The target, a TetR family transcriptional regulator from Tsukamurella, had the sequence: MGTGRRAGASTAKADILEAARELFAEVGYDRATIRAIAARAGVDVALVSYYYGNKKGLFRGVMSMPVDPEAIFTAALDGPRDGVGERLLRAALTIWEGPETSEAFRALLRAAADADEGAARTFGEFLSSVMIPTLTTHAGVGIETARVVASNLFGLAFLRYLIAAPLFVAPSTEELIATYGAAVQRIIDADAG

The starting design, a minibinder of 63 residues, had the sequence: SKLDTKKFFAAANAMFAYFVLTGKKSEKERRELLKEFFDASEKAETPEEVEEAFMKFIDKLLD

This is the structural model for those sequences.
Amino acid sequence: MGTGRRAGASTAKADILEAARELFAEVGYDRATIRAIAARAGVDVALVSYYYGNKKGLFRGVMSMPVDPEAIFTAALDGPRDGVGERLLRAALTIWEGPETSEAFRALLRAAADADEGAARTFGEFLSSVMIPTLTTHAGVGIETARVVASNLFGLAFLRYLIAAPLFVAPSTEELIATYGAAVQRIIDADAG
Amino acid sequence: SKLDTKKFFAAANAMFAYFVLTGKKSEKERRELLKEFFDASEKAETPEEVEEAFMKFIDKLLD
Repeated sequence: MGTGRRAGASTAKADILEAARELFAEVGYDRATIRAIAARAGVDVALVSYYYGNKKGLFRGVMSMPVDPEAIFTAALDGPRDGVGERLLRAALTIWEGPETSEAFRALLRAAADADEGAARTFGEFLSSVMIPTLTTHAGVGIETARVVASNLFGLAFLRYLIAAPLFVAPSTEELIATYGAAVQRIIDADAG
Repeated sequence: SKLDTKKFFAAANAMFAYFVLTGKKSEKERRELLKEFFDASEKAETPEEVEEAFMKFIDKLLD
């Protein structure tokens, strides 16, 4: 947590929630302690108790934090068609590795891989109602191209974060942006619009 | 849409909670609560209804 951000209460609250989400994912709810969360967040235990009361209140706070990944992808797709592949990969990696989104995303991915009907339906609805329309509308591609791009993004996420296959874990995020971004760019460029 | 995006992230956080809140409730009980959440979320017509279903699920898991 060496961000160097020591600003006001809103920054401290965000740091506390990030640390809590990480620790809950690492050791589970029962083993996570306010003291450990405060230490990870770089704040006094009293400040965590001040904002959230107890561990239940902190967990509710973690679960209530707003997230808008559609906005992240939309912003990546706004701008010149040149370089959109890299911007899209960077946006995806922000969500996959972001402190507010990564653990929830991985949990949903795991549940869908375990054939949880609700998780699978939710992925399907997100693809059809958010991901594909975002690509066709903002990248100006047809549905077949959008499917190829979307499946490559989720396939990469599956192999790197759920399966943790060594060949997919070893590259840095910048290596993935360069290679997968270039591949996605070529797919998009091949679609006349 | 904002509704479909809300459903997606509510589902993601519900799965996160399902996997980390294992202390007092059995896996069967947690699965029943999870199904209740997914059923309610599917029927929801506004992001606020999704949030209500989600926080109800969280509160029941924490009980």

The site was a largely helical surface with two hydrophobic regions. Around target L108 and F126 lay F8, A12 and M15 of the binder's first helix. Around target Y29, F59 and M63 lay binder F16, A17, V20 and L21, joined by F54, I58 and L62 from the third helix. Salt bridges linked binder E42 to target R121 and binder D59 to target R60. All structures and binding outcomes described here were computed, and none was measured in the laboratory. Mutations always refer to the binder.

Relative to the starting design, M15V weakened the predicted interaction. Valine in this first-helix position still touched target A107, L108 and A111, but contacts shifted elsewhere: binder F8 and F9 gained partners, including target F105, while binder F16, F19 and I58 lost some. The short, β-branched side chain may have altered how the helix was seated.

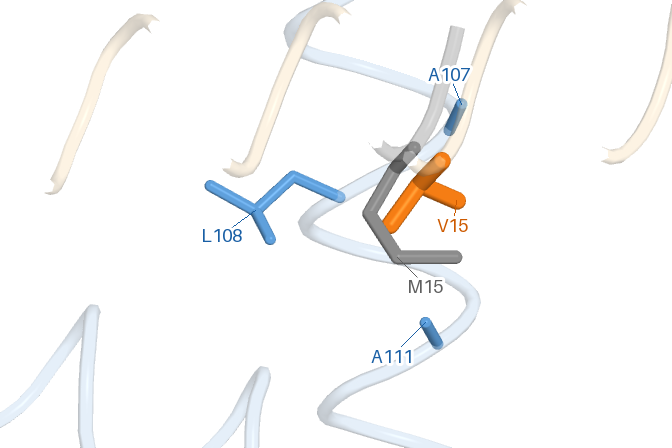
M15V is shown beside target A107, L108 and A111, with the old side chain gray, the new one orange and target residues blue. Here and below, any dashes link polar atoms that lie close in one sampled model; the discussion ignores those that don't recur across predictions.

The combination of F9V, F16D and D59M was evaluated next, and the prediction was strongly unfavorable. Binder F9 had rested on target V67 and P69, binder F16 on target R21, A25, M63 and E103, and binder D59 had paired with target R60. The variant could not be placed reliably. A carboxylate in a partly hydrophobic site near target E103 was a plausible liability, although no mutation was isolated.

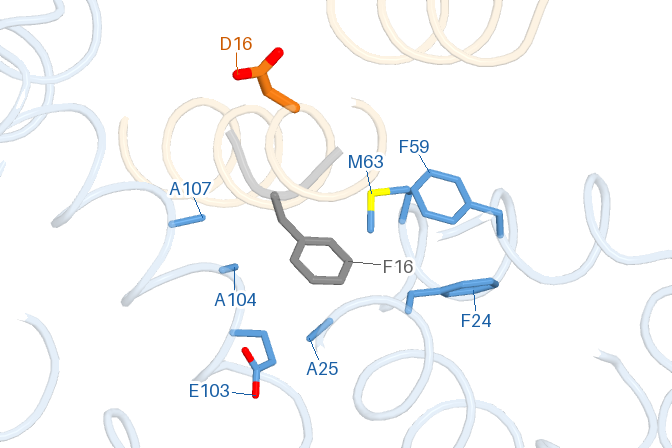
F16D is shown with the variant laid onto the earlier design's pose, among target F24, A25, F59, M63, E103, A104 and A107.

Introduced into the starting design, A12K was a setback for predicted binding. The first-helix alanine had fitted against target A104 and L108, whereas the lysine variant had no well-defined binding mode. This close, nonpolar contact probably accommodated a long, charged side chain poorly.

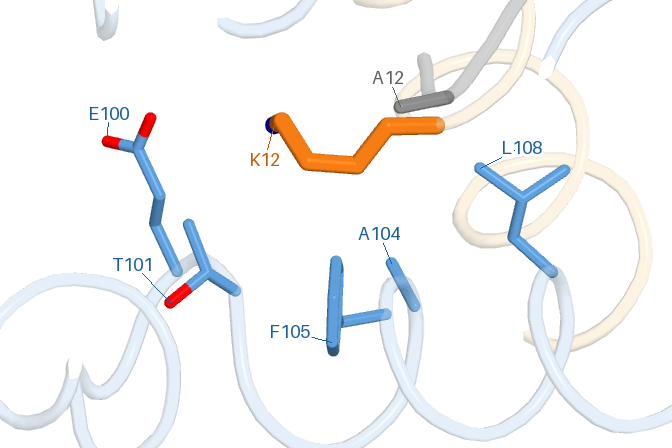
A12K is shown with target E100, T101, A104, F105 and L108.

The L21G variant's modelled engagement with the target faded sharply. Leucine, in the loop after the first helix, had lain against target Y29 and F59, and with glycine the binder's placement became uncertain. Both the loss of aliphatic packing on these rings and a more flexible loop could have contributed.

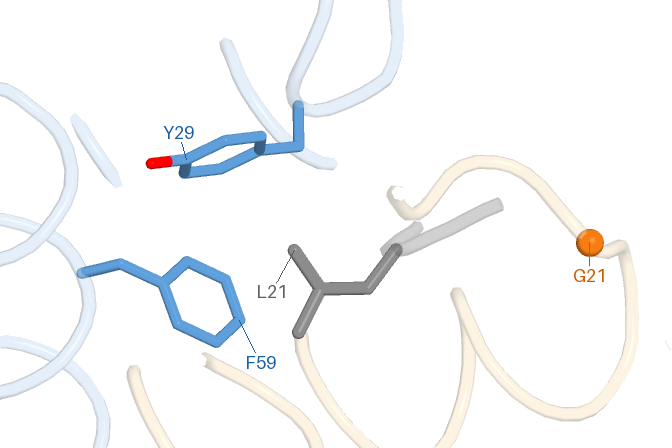
L21G is shown with the variant superposed on the earlier design's pose, beside target Y29 and F59.

Compared with the starting design, still the best design so far, M15G made the predicted interaction weaker. It removed the side chain that had covered target A107, L108 and A111, and no dependable complex emerged. Taken with M15V, this suggested that the position benefited from methionine's reach, its helix propensity or both.

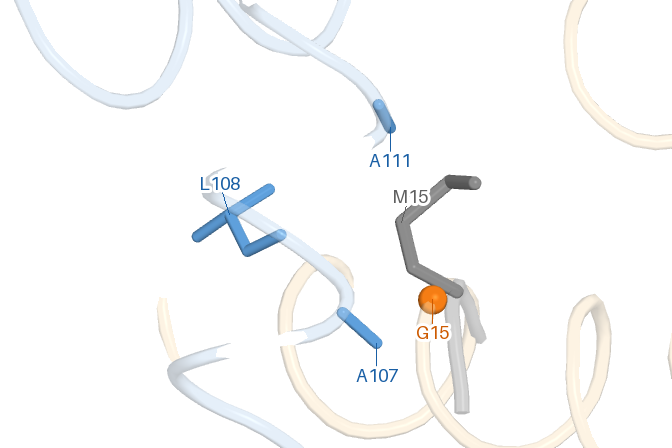
M15G is shown with target A107, L108 and A111.

When F19N was assessed, the computed effect on binding was favorable. Phenylalanine, near the end of the first helix, had leaned on target A107 and R110, while asparagine only grazed A107. Binder E42 also came near the like-charged target E125. These contacts did not explain the gain, though a polar residue may have suited the edge of the interface. F19N was carried forward.

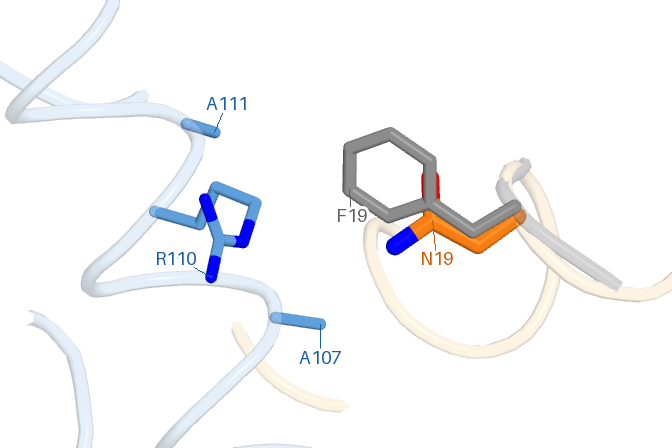
F19N is shown with target A107, R110 and A111.

Added to this new background, F54L was a neutral change for predicted binding. The smaller third-helix residue largely withdrew from target M63, while binder N13 gained packing and a hydrogen bond to that residue's backbone. Target F59 exchanged contact with binder L62 for contact with binder F16. Gains and losses may have balanced, and the mutation was not retained.

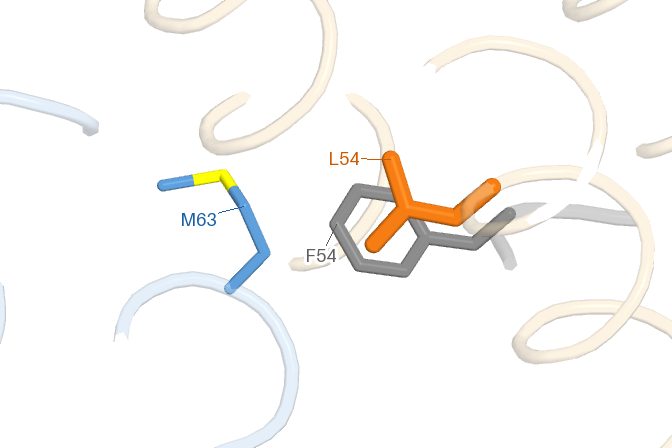
F54L is shown beside target M63.

With A12I, F16D and L21Y together, engagement was expected to fall steeply, and no reliable arrangement was found. The mutations enlarged the residue facing target A104 and L108, charged the one facing target F24, M63 and E103, and put a ring where leucine had met target Y29 and F59. F16D had now appeared in two large losses, but never alone.

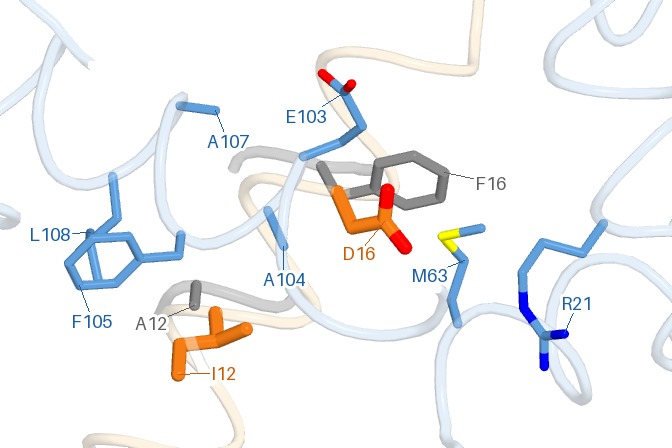
F16D and A12I are shown with target R21, M63, E103, A104, F105, A107 and L108.

Relative to the best design so far, D4M, F38D and F54L made the predicted interaction neither stronger nor weaker. Binder M4, early in the first helix, kept the contact with target S129 and added target E125. In the second helix, aspartate gave up phenylalanine's packing on target G118 and A119 and sat near the acidic target D116, while binder E42 lost its salt bridge. The changes seen with F54L alone recurred. Opposing effects may have cancelled, and the variant was set aside.

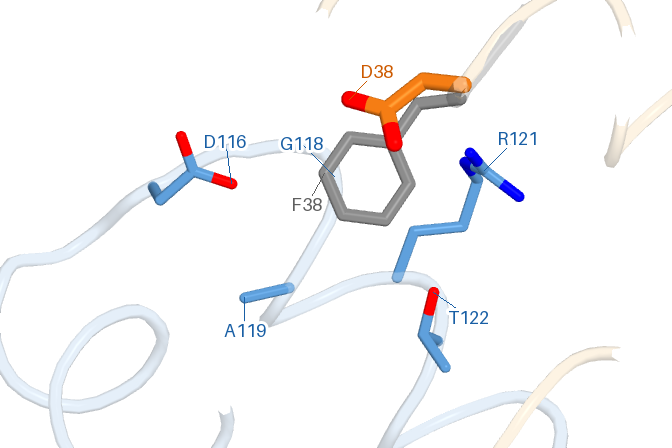
F38D is shown with target D116, G118, A119, R121 and T122.

L21V was evaluated for its effect on binding, and the prediction was favorable. Valine preserved the packing on target Y29 and F59. Elsewhere, binder N13 met target M63, binder M55 met target R60, and binder E42 no longer lay close to target E125. Given the glycine result, the loop appeared to need a hydrophobic side chain, with a compact one perhaps letting the helices settle closer. L21V joined F19N in the best design so far.

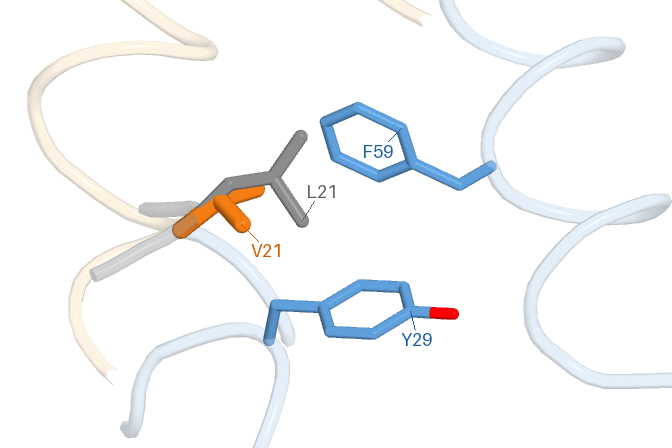
L21V is shown with target Y29 and F59.

Introduced together, S1D, F54I and M55I set predicted binding back. The N-terminal residue, previously in glancing contact with the target, gained a backbone hydrogen bond to target E70. However, the isoleucines did not maintain their predecessors' contacts with target M63 and R60, and binder L62 left target F59. Looser third-helix packing may have outweighed the new bond.

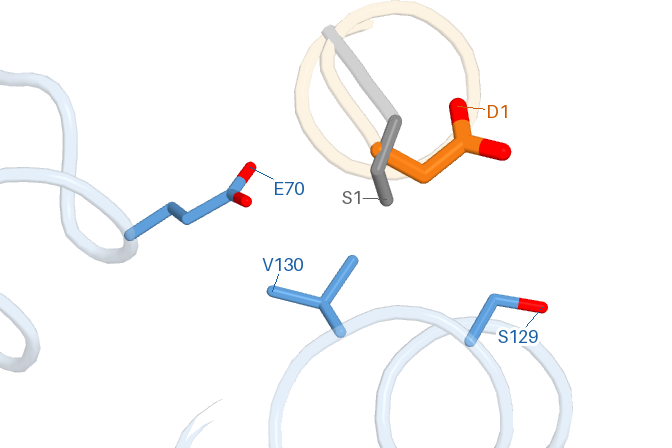
S1D is shown with target E70, S129 and V130.

The variant carrying F9H, A12R and E42D was predicted to engage the target less well. Histidine stayed on target V67 and P69, adding target D68 and a hydrogen bond to the V67 backbone, and arginine added target F105 to alanine's contacts. Aspartate kept the salt bridge to target R121 but approached target E125, and binder N13 lost target M63. Charge repulsion or the burial of polar groups may have cost more than the added contacts returned.

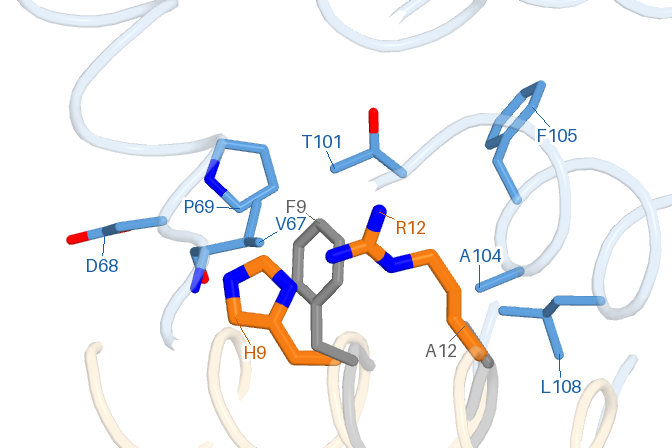
A12R and F9H are shown with target V67, D68, P69, T101, A104, F105 and L108.

Against the best design so far, E42A left the computed interaction about as strong as before. Alanine in the second helix scarcely reached target R121, so the salt bridge disappeared, as did the contact of binder N13 with target M63. The ion pair apparently contributed little, as is common for those exposed to water. Glutamate was kept.

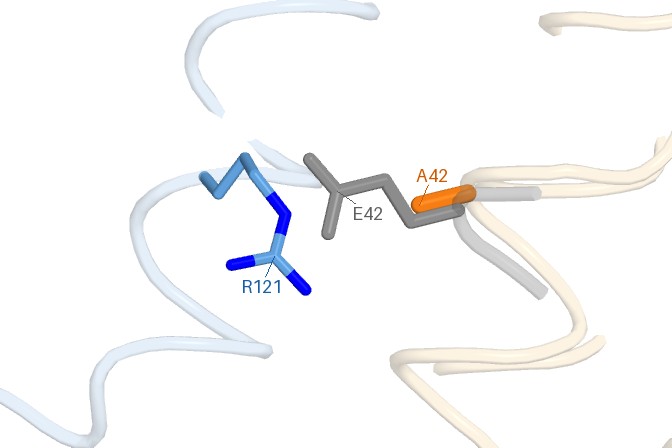
E42A is shown beside target R121.

N13L, F38M and E42Y were assessed jointly, with an unfavorable prediction. Leucine in the first helix retained target M63 and reached target A104, which binder F16 ceased to touch. Methionine lost phenylalanine's hold on target G118 and A119, only brushing target R121 and T122, and tyrosine replaced the salt bridge with packing on target R121 and E125. Earlier variants had shed these second-helix contacts without a net penalty, which cast some suspicion on N13L but did not isolate it.

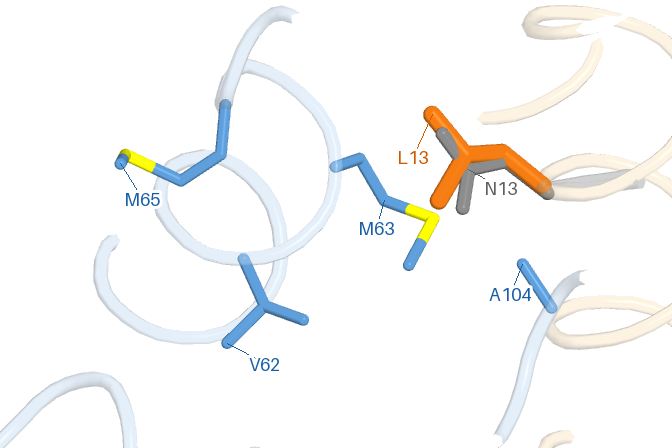
N13L is shown with target V62, M63, M65 and A104.

Introduced into the best design so far, D4M, F54L and I58V improved predicted binding. Methionine kept the contact with target S129, valine kept those with target F59 and M63, and leucine drew back from M63. That target residue gained packing from binder M55 and a hydrogen bond to its backbone from binder N13. Smaller third-helix side chains may have allowed a closer fit, although F54L alone had been neutral and credit could not be assigned. All three were carried forward.

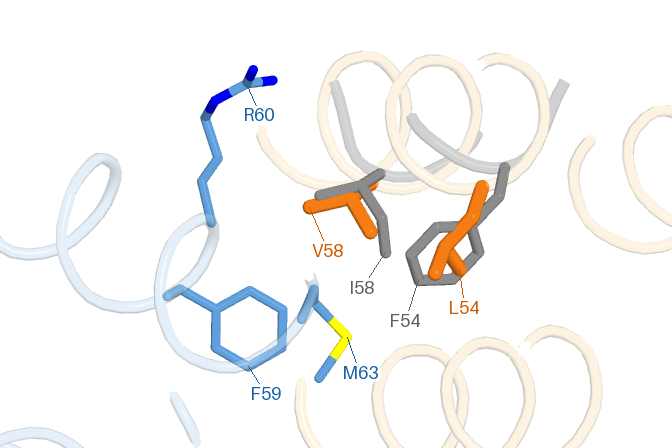
I58V and F54L are shown with target F59, R60 and M63.

The N19A variant's predicted engagement dropped greatly, and its position on the target became uncertain. Asparagine had made only marginal contact with target A107, so the contacts did not account for a loss this large. Since asparagine outranked both phenylalanine and alanine, small size alone was an unlikely explanation, and its amide may have supported the end of the helix. Asparagine was retained.

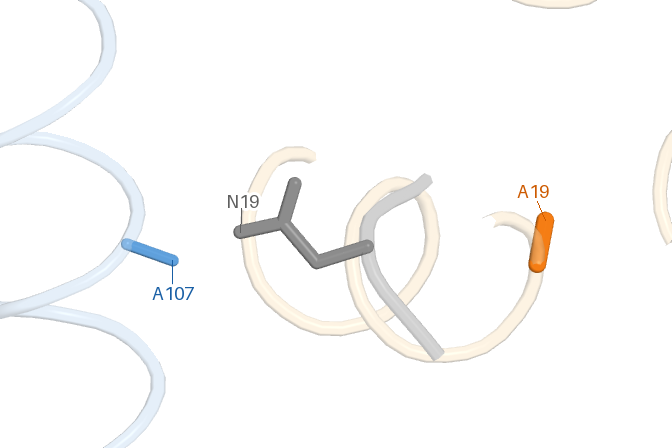
N19A is shown with the variant laid onto the earlier design's pose, beside target A107.

The best design overall carried D4M, F19N, L21V, F54L and I58V. It ranked far above the start in predicted binding, and its interface was modelled with confidence. Its sequence was: SKLMTKKFFAAANAMFAYNVVTGKKSEKERRELLKEFFDASEKAETPEEVEEALMKFVDKLLD

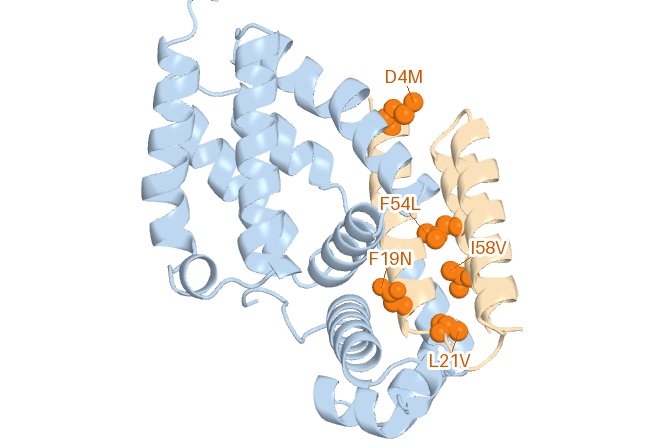
The final complex is shown with the target pale blue, the binder pale orange and the side chains that differ from the start as orange spheres.

Overall, the predictions favored a hydrophobic first-helix face, with binder F8 against target L108, F123 and F126, binder F9 against target P69, and binder F16 among target F24, M63 and A104, although none of these rings was varied alone. Single mutations supported a small residue at binder position 12, a long nonpolar one at 15, asparagine at 19 and a compact hydrophobe at 21 against target Y29 and F59. In the third helix, they favored L54 and V58 in a combination with M4 that preserved packing on target F59 and M63 and let binder N13 bond to the target backbone. The salt bridge to target R121 appeared dispensable. The predictions disfavored lysine at binder position 12, valine or glycine at 15, alanine at 19 and glycine at 21, along with combinations that placed an acid at 16 or pulled the third helix off the target.